# Mutating a minibinder against UPF0122 protein GX395_02525

The target is UPF0122 protein GX395_02525, from Bacillota.

Target sequence: MDDLARRALRYDFYGSLLTEKQRQYYDLYFQQDLSLGEISELQGISRTAVYDLLKRTDEALLQYEEKLGLVQKYLAGQAVFQELKQKLEALKEKTAVATGDHSGLNTEISDLWQQVGELLQKLEDSW

Starting binder, the first reference: SMPLFAIRFLAAPAARGNEKAFETLELALEVFVGKGAVTSRDAARILRSEGNPRLDELAEKVLEEYEEKDKERAARNQ

Structure prediction before any mutation:
């Protein structure tokens, strides 16, 4: 999984738990792409202080994820949902072409329906 | 908001008897409502929407514990 994507999700889930100052600095650096030097000038503090604040903020977000695991659960659910979506699309395509003698095709459709059922149960159980 | 989304997604399996989901839900409520990211009223509404007595009881506990803190936070934010 892309570390940048996981960082963005941690901020999405837990950013409201940060102080306003932590969010402001995090937005400047990660969302607005300002350098440590640019933030230092804008906020009137040293580069080291900006770096330390950003580092501690990222550590706080990581600690919330360690405690709650919401990003991991979200990503696991998305992976199952995408696989489910692919199986439903395959079922739709196979049923759209079904006419006449389809004994082999009926077996494929039955297998896909069972796989869909198993994925739905897995999604339910993953929480 | 993602905190509200998280509470909703935990509440459903918790209402179906998933104990791990229920434990995670309790912790998420303590964190998000306790720190003011979600109001106790919004959390309680989601918990009650499942129609489950255990979650109804949890909603009452959340309101009892945090409703005054929510009002104080709202006053400070003007």
């Amino acid at each position: 999984m892309d570390d940048l994507a996981r960082r963005a999700l941690r901020y999405d889930f837990y950013g409201s738990l940060l102080t306003e100052k932590q969010r402001q600095y995090y937005d400047l650096y990660f969302q607005q792409d300002l350098s440590l030097g640019e933030i230092s000038e804008l906020q009137g503090i040293s580069r080291t202080a900006v770096y330390d604040l950003l580092k501690r903020t990222d550590e706080a977000l990581l600690q919330y994820e360690e405690k709650l695991g919401l990003v991991q659960k979200y990503l696991a659910g998305q992976a199952v949902f995408q696989e489910l979506k692919q199986k439903l699309e395959a079922l739709k395509e196979k049923t759209a072409v079904a006419t006449g003698d389809h004994s082999g095709l009926n077996t494929e459709i039955s297998d896909l329906w069972q796989q869909v059922g198993e994925l739905l149960q897995k999604l339910e159980d993953s929480w | 908001s993602m905190p509200l989304f998280a509470i909703r997604f935990l509440a459903a399996p918790a209402a179906r008897g998933n104990e791990k989901a229920f434990e995670t839900l309790e912790l998420a409520l303590e964190v998000f409502v306790g720190k003011g990211a979600v109001t106790s009223r919004d959390a309680a509404r989601i918990l009650r929407s499942e129609g489950n007595p255990r979650l109804d009881e949890l909603a009452e506990k959340v309101l009892e514990e945090y409703e005054e803190k929510d009002k104080e936070r709202a006053a400070r934010n003007q």

All structures and effects on binding described here are computed predictions, not laboratory measurements.

## F9I/L10F

Problem: In binder helix 1, F9 rests against target W127, while L10 grazes target L70 and W127. What does F9I/L10F do?

Solution: It is predicted to impair binding, so the reference stays. The candidate cannot be placed reliably, leaving the cause unclear.

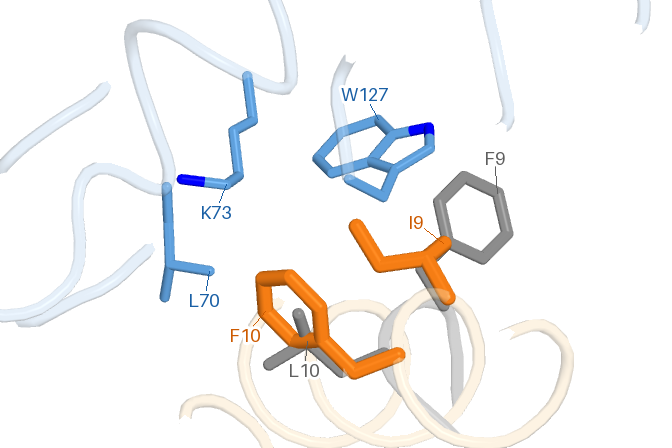
F9I/L10F near target L70, K73 and W127, with old side chains gray, new ones orange and target residues blue. These views use one predicted model apiece and draw its polar contacts as dashes; a bond that most other predictions lack is treated as absent in the text.

## P3I/K35R

Problem: Binder P3, in helix 1, brushes target D12, F13 and S16; K35, in helix 2, lies against target L17. How does P3I/K35R fare?

Solution: This pair is predicted to be deleterious and is dropped. Without a dependable pose, neither mutation can be singled out.

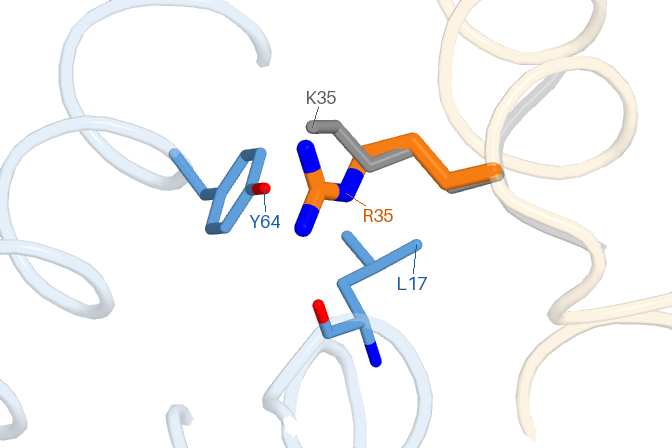
K35R, overlaid on the reference pose, near target L17 and Y64.

## A21W/K35M

Problem: In binder helix 2, A21 skims target W127 and K35 meets target L17. What follows from A21W/K35M?

Solution: The candidate is predicted to be damaging and is set aside. Its placement is uncertain, so contacts offer no explanation.

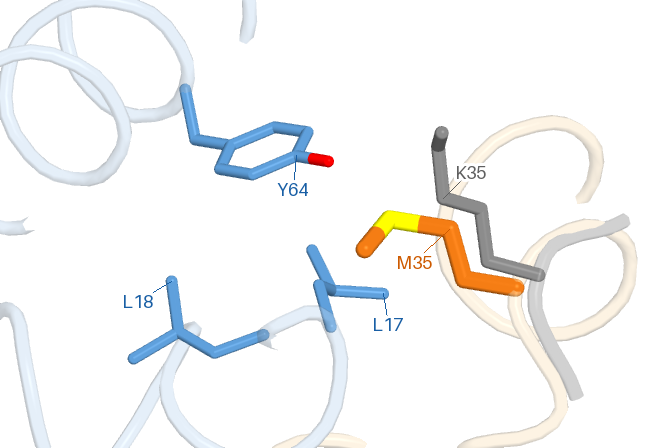
K35M, overlaid on the reference pose, near target L17, L18 and Y64.

## A21L

Problem: Binder A21 has only slight contact with target W127. What does A21L do alone?

Solution: It is predicted to improve binding greatly and becomes the reference. Binder L21 and F9 now reach target K73, and binder L10 settles against target L70. Leucine probably covers the nonpolar stem of K73, which alanine is too short to reach.

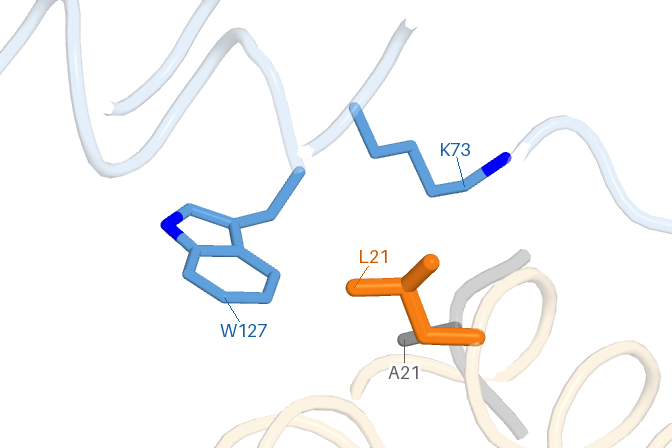
A21L near target K73 and W127.

## F9M/A37N

Problem: Binder F9 contacts target K73 and W127, and loop residue A37 grazes target S16 and L17. How does F9M/A37N compare?

Solution: It is predicted to be strongly deleterious, and the reference stands. No trustworthy pose emerges to show why.

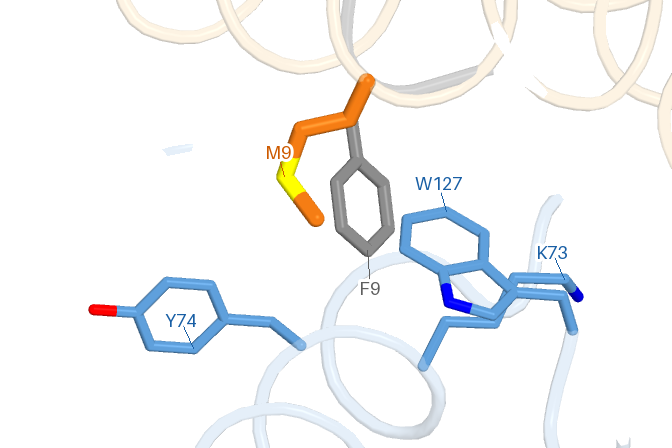
F9M, overlaid on the reference pose, near target K73, Y74 and W127.

## L10V/P13E

Problem: In binder helix 1, L10 leans on target L70, while P13 has no lasting partner. What about L10V/P13E?

Solution: The pair is predicted to impair binding and is discarded. V10 only grazes target L70, E13 finds no partner, and binder F9 loses target K73, although binder A37 gains target S16. Valine may be too short, but glutamate could also contribute.

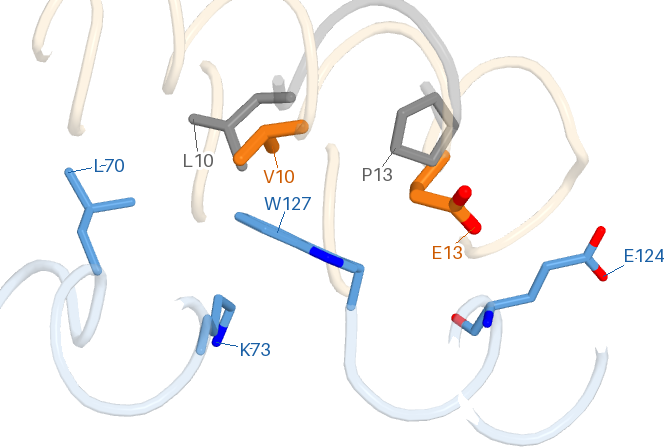
L10V/P13E near target L70, K73, E124 and W127.

## R16A/A28V

Problem: Binder R16, in helix 1, makes no persistent contact in the reference; A28, in helix 2, brushes target L68. What does R16A/A28V bring?

Solution: Predicted to be advantageous, it becomes the reference. A16 remains unengaged, while V28 meets target L70 as binder L10 loses it. Binder F32 and A37 gain target F13 and S16, respectively. Valine plausibly fills a hydrophobic gap, though its effect is not isolated.

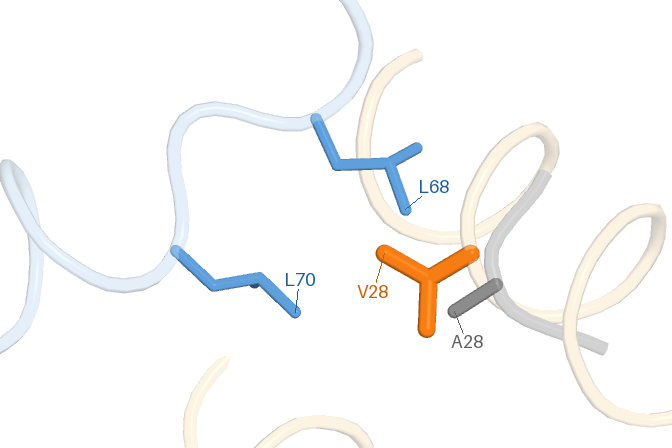
A28V near target L68 and L70.

## F5A/K35N

Problem: Binder F5, in helix 1, sits against target S126 and W127, and binder K35 against target L17. What happens with F5A/K35N?

Solution: The candidate is predicted to be severely damaging and is rejected. Its pose is unreliable, but shortening both side chains may remove needed nonpolar surface.

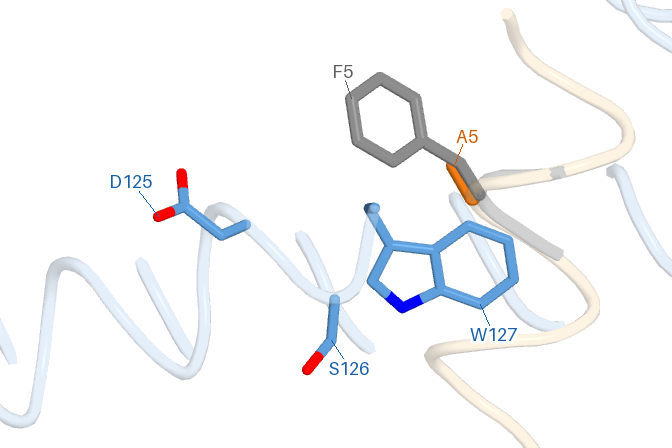
F5A near target D125, S126 and W127.

## F9R/L21A

Problem: Binder F9 contacts target W127, and binder L21 contacts target K73. How does F9R/L21A fare?

Solution: This combination is predicted to be beneficial and is the new reference. A21 only skims target W127, but binder R9, A6 and L10 all lie against it. Arginine can stack on an indole ring, which may offset the lost leucine contact, although the mutations are not separated here.

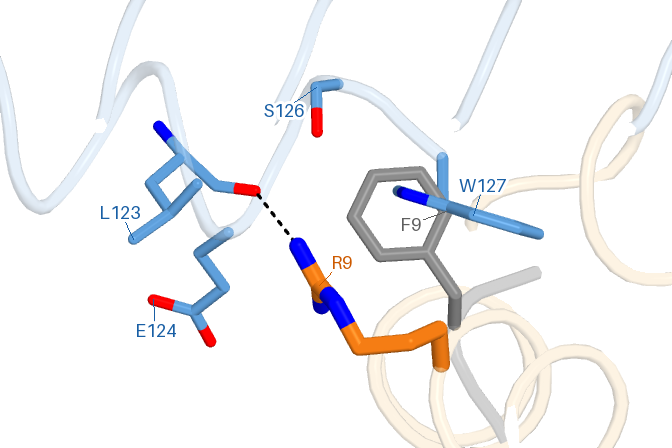
F9R near target L123, E124, S126 and W127.

## M2L/L10Q

Problem: Binder M2, early in helix 1, touches target D12, F13 and Y74; binder L10 touches target W127. What does M2L/L10Q do?

Solution: It is predicted to impair binding sharply and is dropped. L2 keeps target D12 and F13 but loses Y74, and Q10 merely brushes target K73. Binder F5, A6 and F32 lose target Y74, W127 and F13, respectively. Shorter reach at position 2 or polarity at position 10 may loosen the packing.

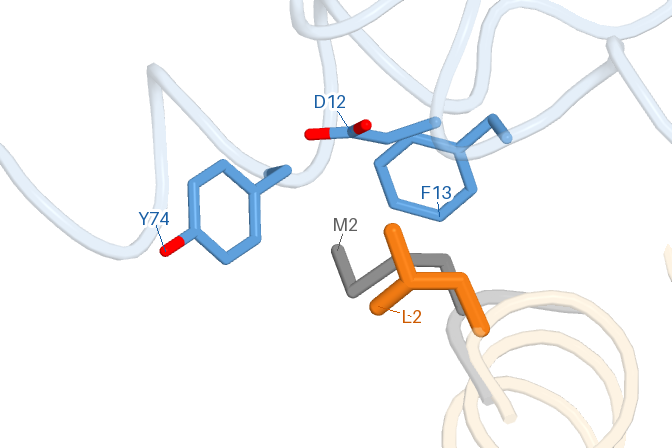
M2L near target D12, F13 and Y74.

## F32K

Problem: Binder F32, in helix 2, nestles among target F13, Y14, L17 and L70. What is the effect of F32K?

Solution: It is predicted to be deleterious, so phenylalanine stays. The binder adopts a different pose, where K32 touches target T95 and forms a backbone hydrogen bond with it. The original hydrophobic pocket probably disfavors a buried charge.

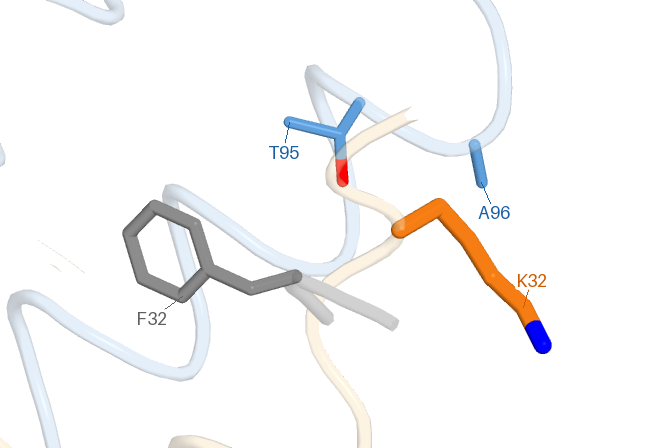
F32K near target T95 and A96, with the old binder overlaid on the new pose.

## F5R/R9F

Problem: Binder F5 rests on target Y74 and W127, and binder R9 on W127. What if F5R/R9F swaps them?

Solution: The swap is predicted to be damaging and is not kept. F9 still contacts target W127, but R5 only grazes target Y74, and binder A6 loses W127. Position 5 may need a ring to bridge the two target aromatics, though either mutation could matter.

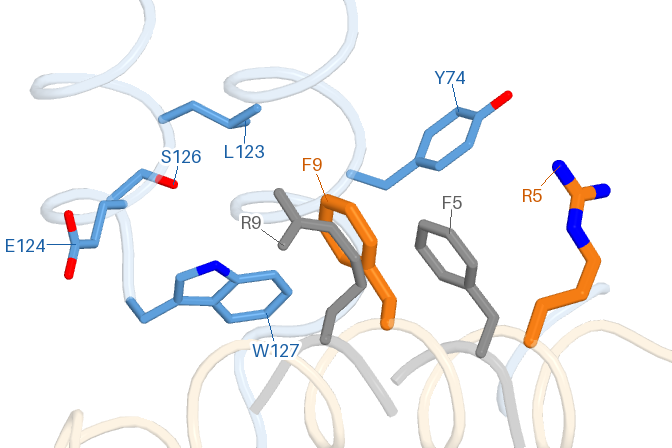
F5R/R9F near target Y74, L123, E124, S126 and W127.

## F5R/V28A

Problem: Binder F5 spans target Y74 and W127, while binder V28 meets target L70. How does F5R/V28A compare?

Solution: It is predicted to be highly deleterious, leaving the reference unchanged. R5 has no lasting contact, A28 just brushes target L68, and binder F32 trades target F13 for L68. Weakening hydrophobic packing on both helices at once may explain the large loss.

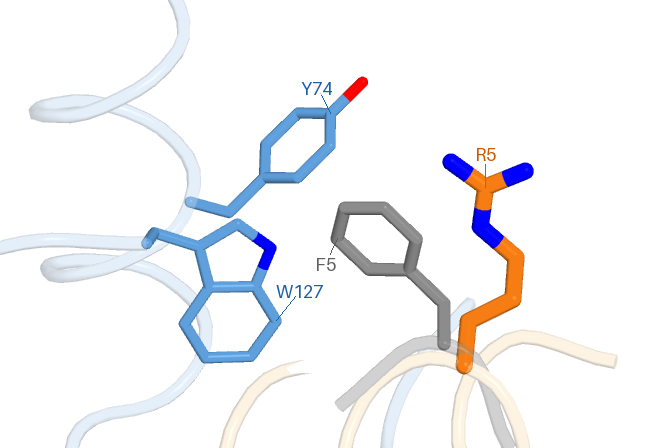
F5R near target Y74 and W127.

## R9Y

Problem: Binder R9 lies against target W127. What does R9Y do?

Solution: Tyrosine is predicted to impair binding, so arginine remains. Y9 still touches target W127, but binder A6 no longer does. Arginine's flexibility, or its positive charge near target E124, may suit this site better than a rigid ring.

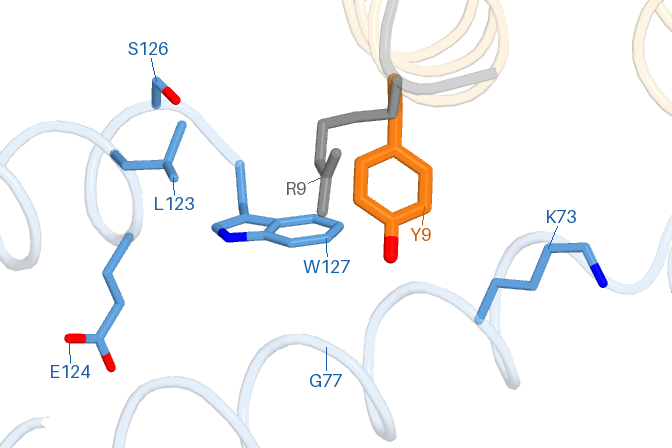
R9Y near target K73, G77, L123, E124, S126 and W127.

## E65K

Problem: Binder E65, in helix 4, has no regular contact with the target. Does E65K matter?

Solution: The charge reversal is predicted to be neutral, and the reference is retained. K65 is equally unengaged, probably because it lies away from the interface.

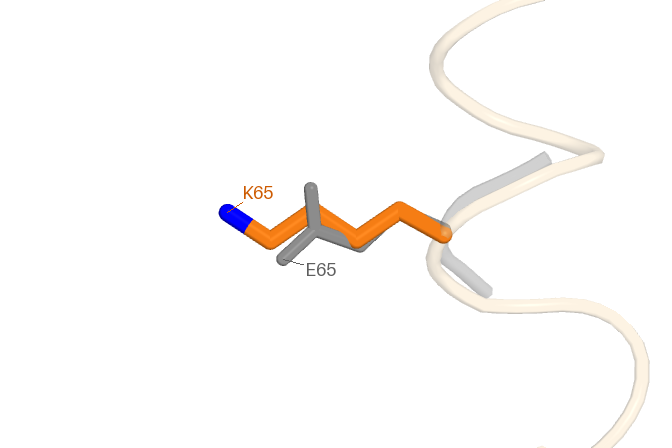
E65K, with no target residue close enough to draw.

## R9F/E72A

Problem: Binder R9 contacts target W127, while E72, in helix 4, has no stable partner on the target. What comes of R9F/E72A?

Solution: The pair is predicted to be damaging and is discarded. F9 keeps target W127, but binder F5 and A6 lose it, and A72 stays unengaged. The resemblance to R9Y suggests position 9 is responsible, without excluding E72A.

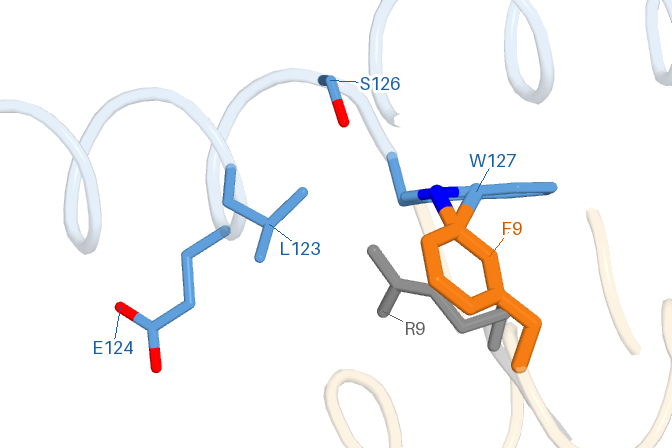
R9F near target L123, E124, S126 and W127.

## P13Y/L27Y

Problem: Binder P13 skims target E124 and W127; L27, in helix 2, skims target K67 and L68. How does P13Y/L27Y fare?

Solution: It is predicted to be deleterious, and the reference holds. Y13 settles against target W127, while Y27 only grazes target L68. These contacts do not explain the decline.

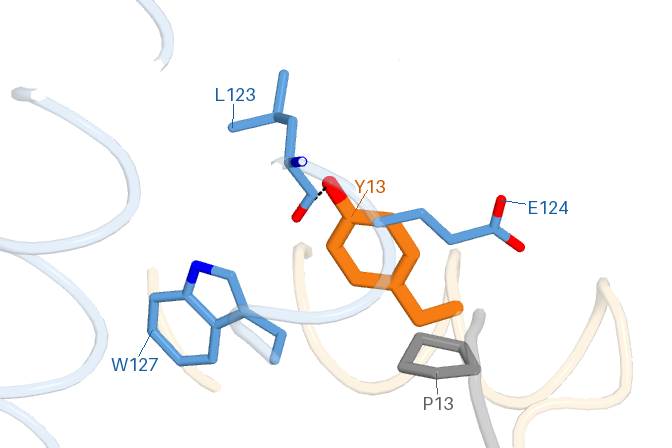
P13Y near target L123, E124 and W127.

## What the target wants

The best design carries F9R/R16A/A28V, with position 21 back to alanine. It has a confidently modelled interface and is predicted to bind far better than the start.

Final binder: SMPLFAIRRLAAPAAAGNEKAFETLELVLEVFVGKGAVTSRDAARILRSEGNPRLDELAEKVLEEYEEKDKERAARNQ

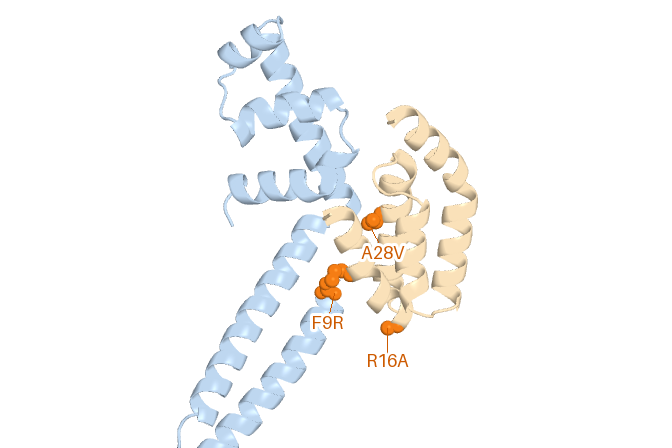
The final complex, with the target pale blue, the binder pale orange and side chains that differ from the start as orange spheres.

The predictions favor a largely hydrophobic face on two binder helices. On helix 1, they favor a long M2 reaching target D12, F13 and Y74, an aromatic F5 bridging target Y74 and W127, and a small A6 against target F13, L70 and W127. Binder R9 and L10 also cover target W127, and here arginine is preferred to an aromatic ring.

On helix 2, they favor nonpolar V28 against target L70, V31 against target L17, Y64, K67 and L68, and aromatic F32 among target F13, Y14, L17 and L70. Binder K35 and loop residue A37 border this patch at target L17 and S16. Binder A6 and V31 are never varied, so their roles rest on contacts alone.

The predictions disfavor lysine at binder position 32 and tyrosine at 9. Replacing M2, F5, L10 or K35 also looks risky, though those mutations all come in pairs.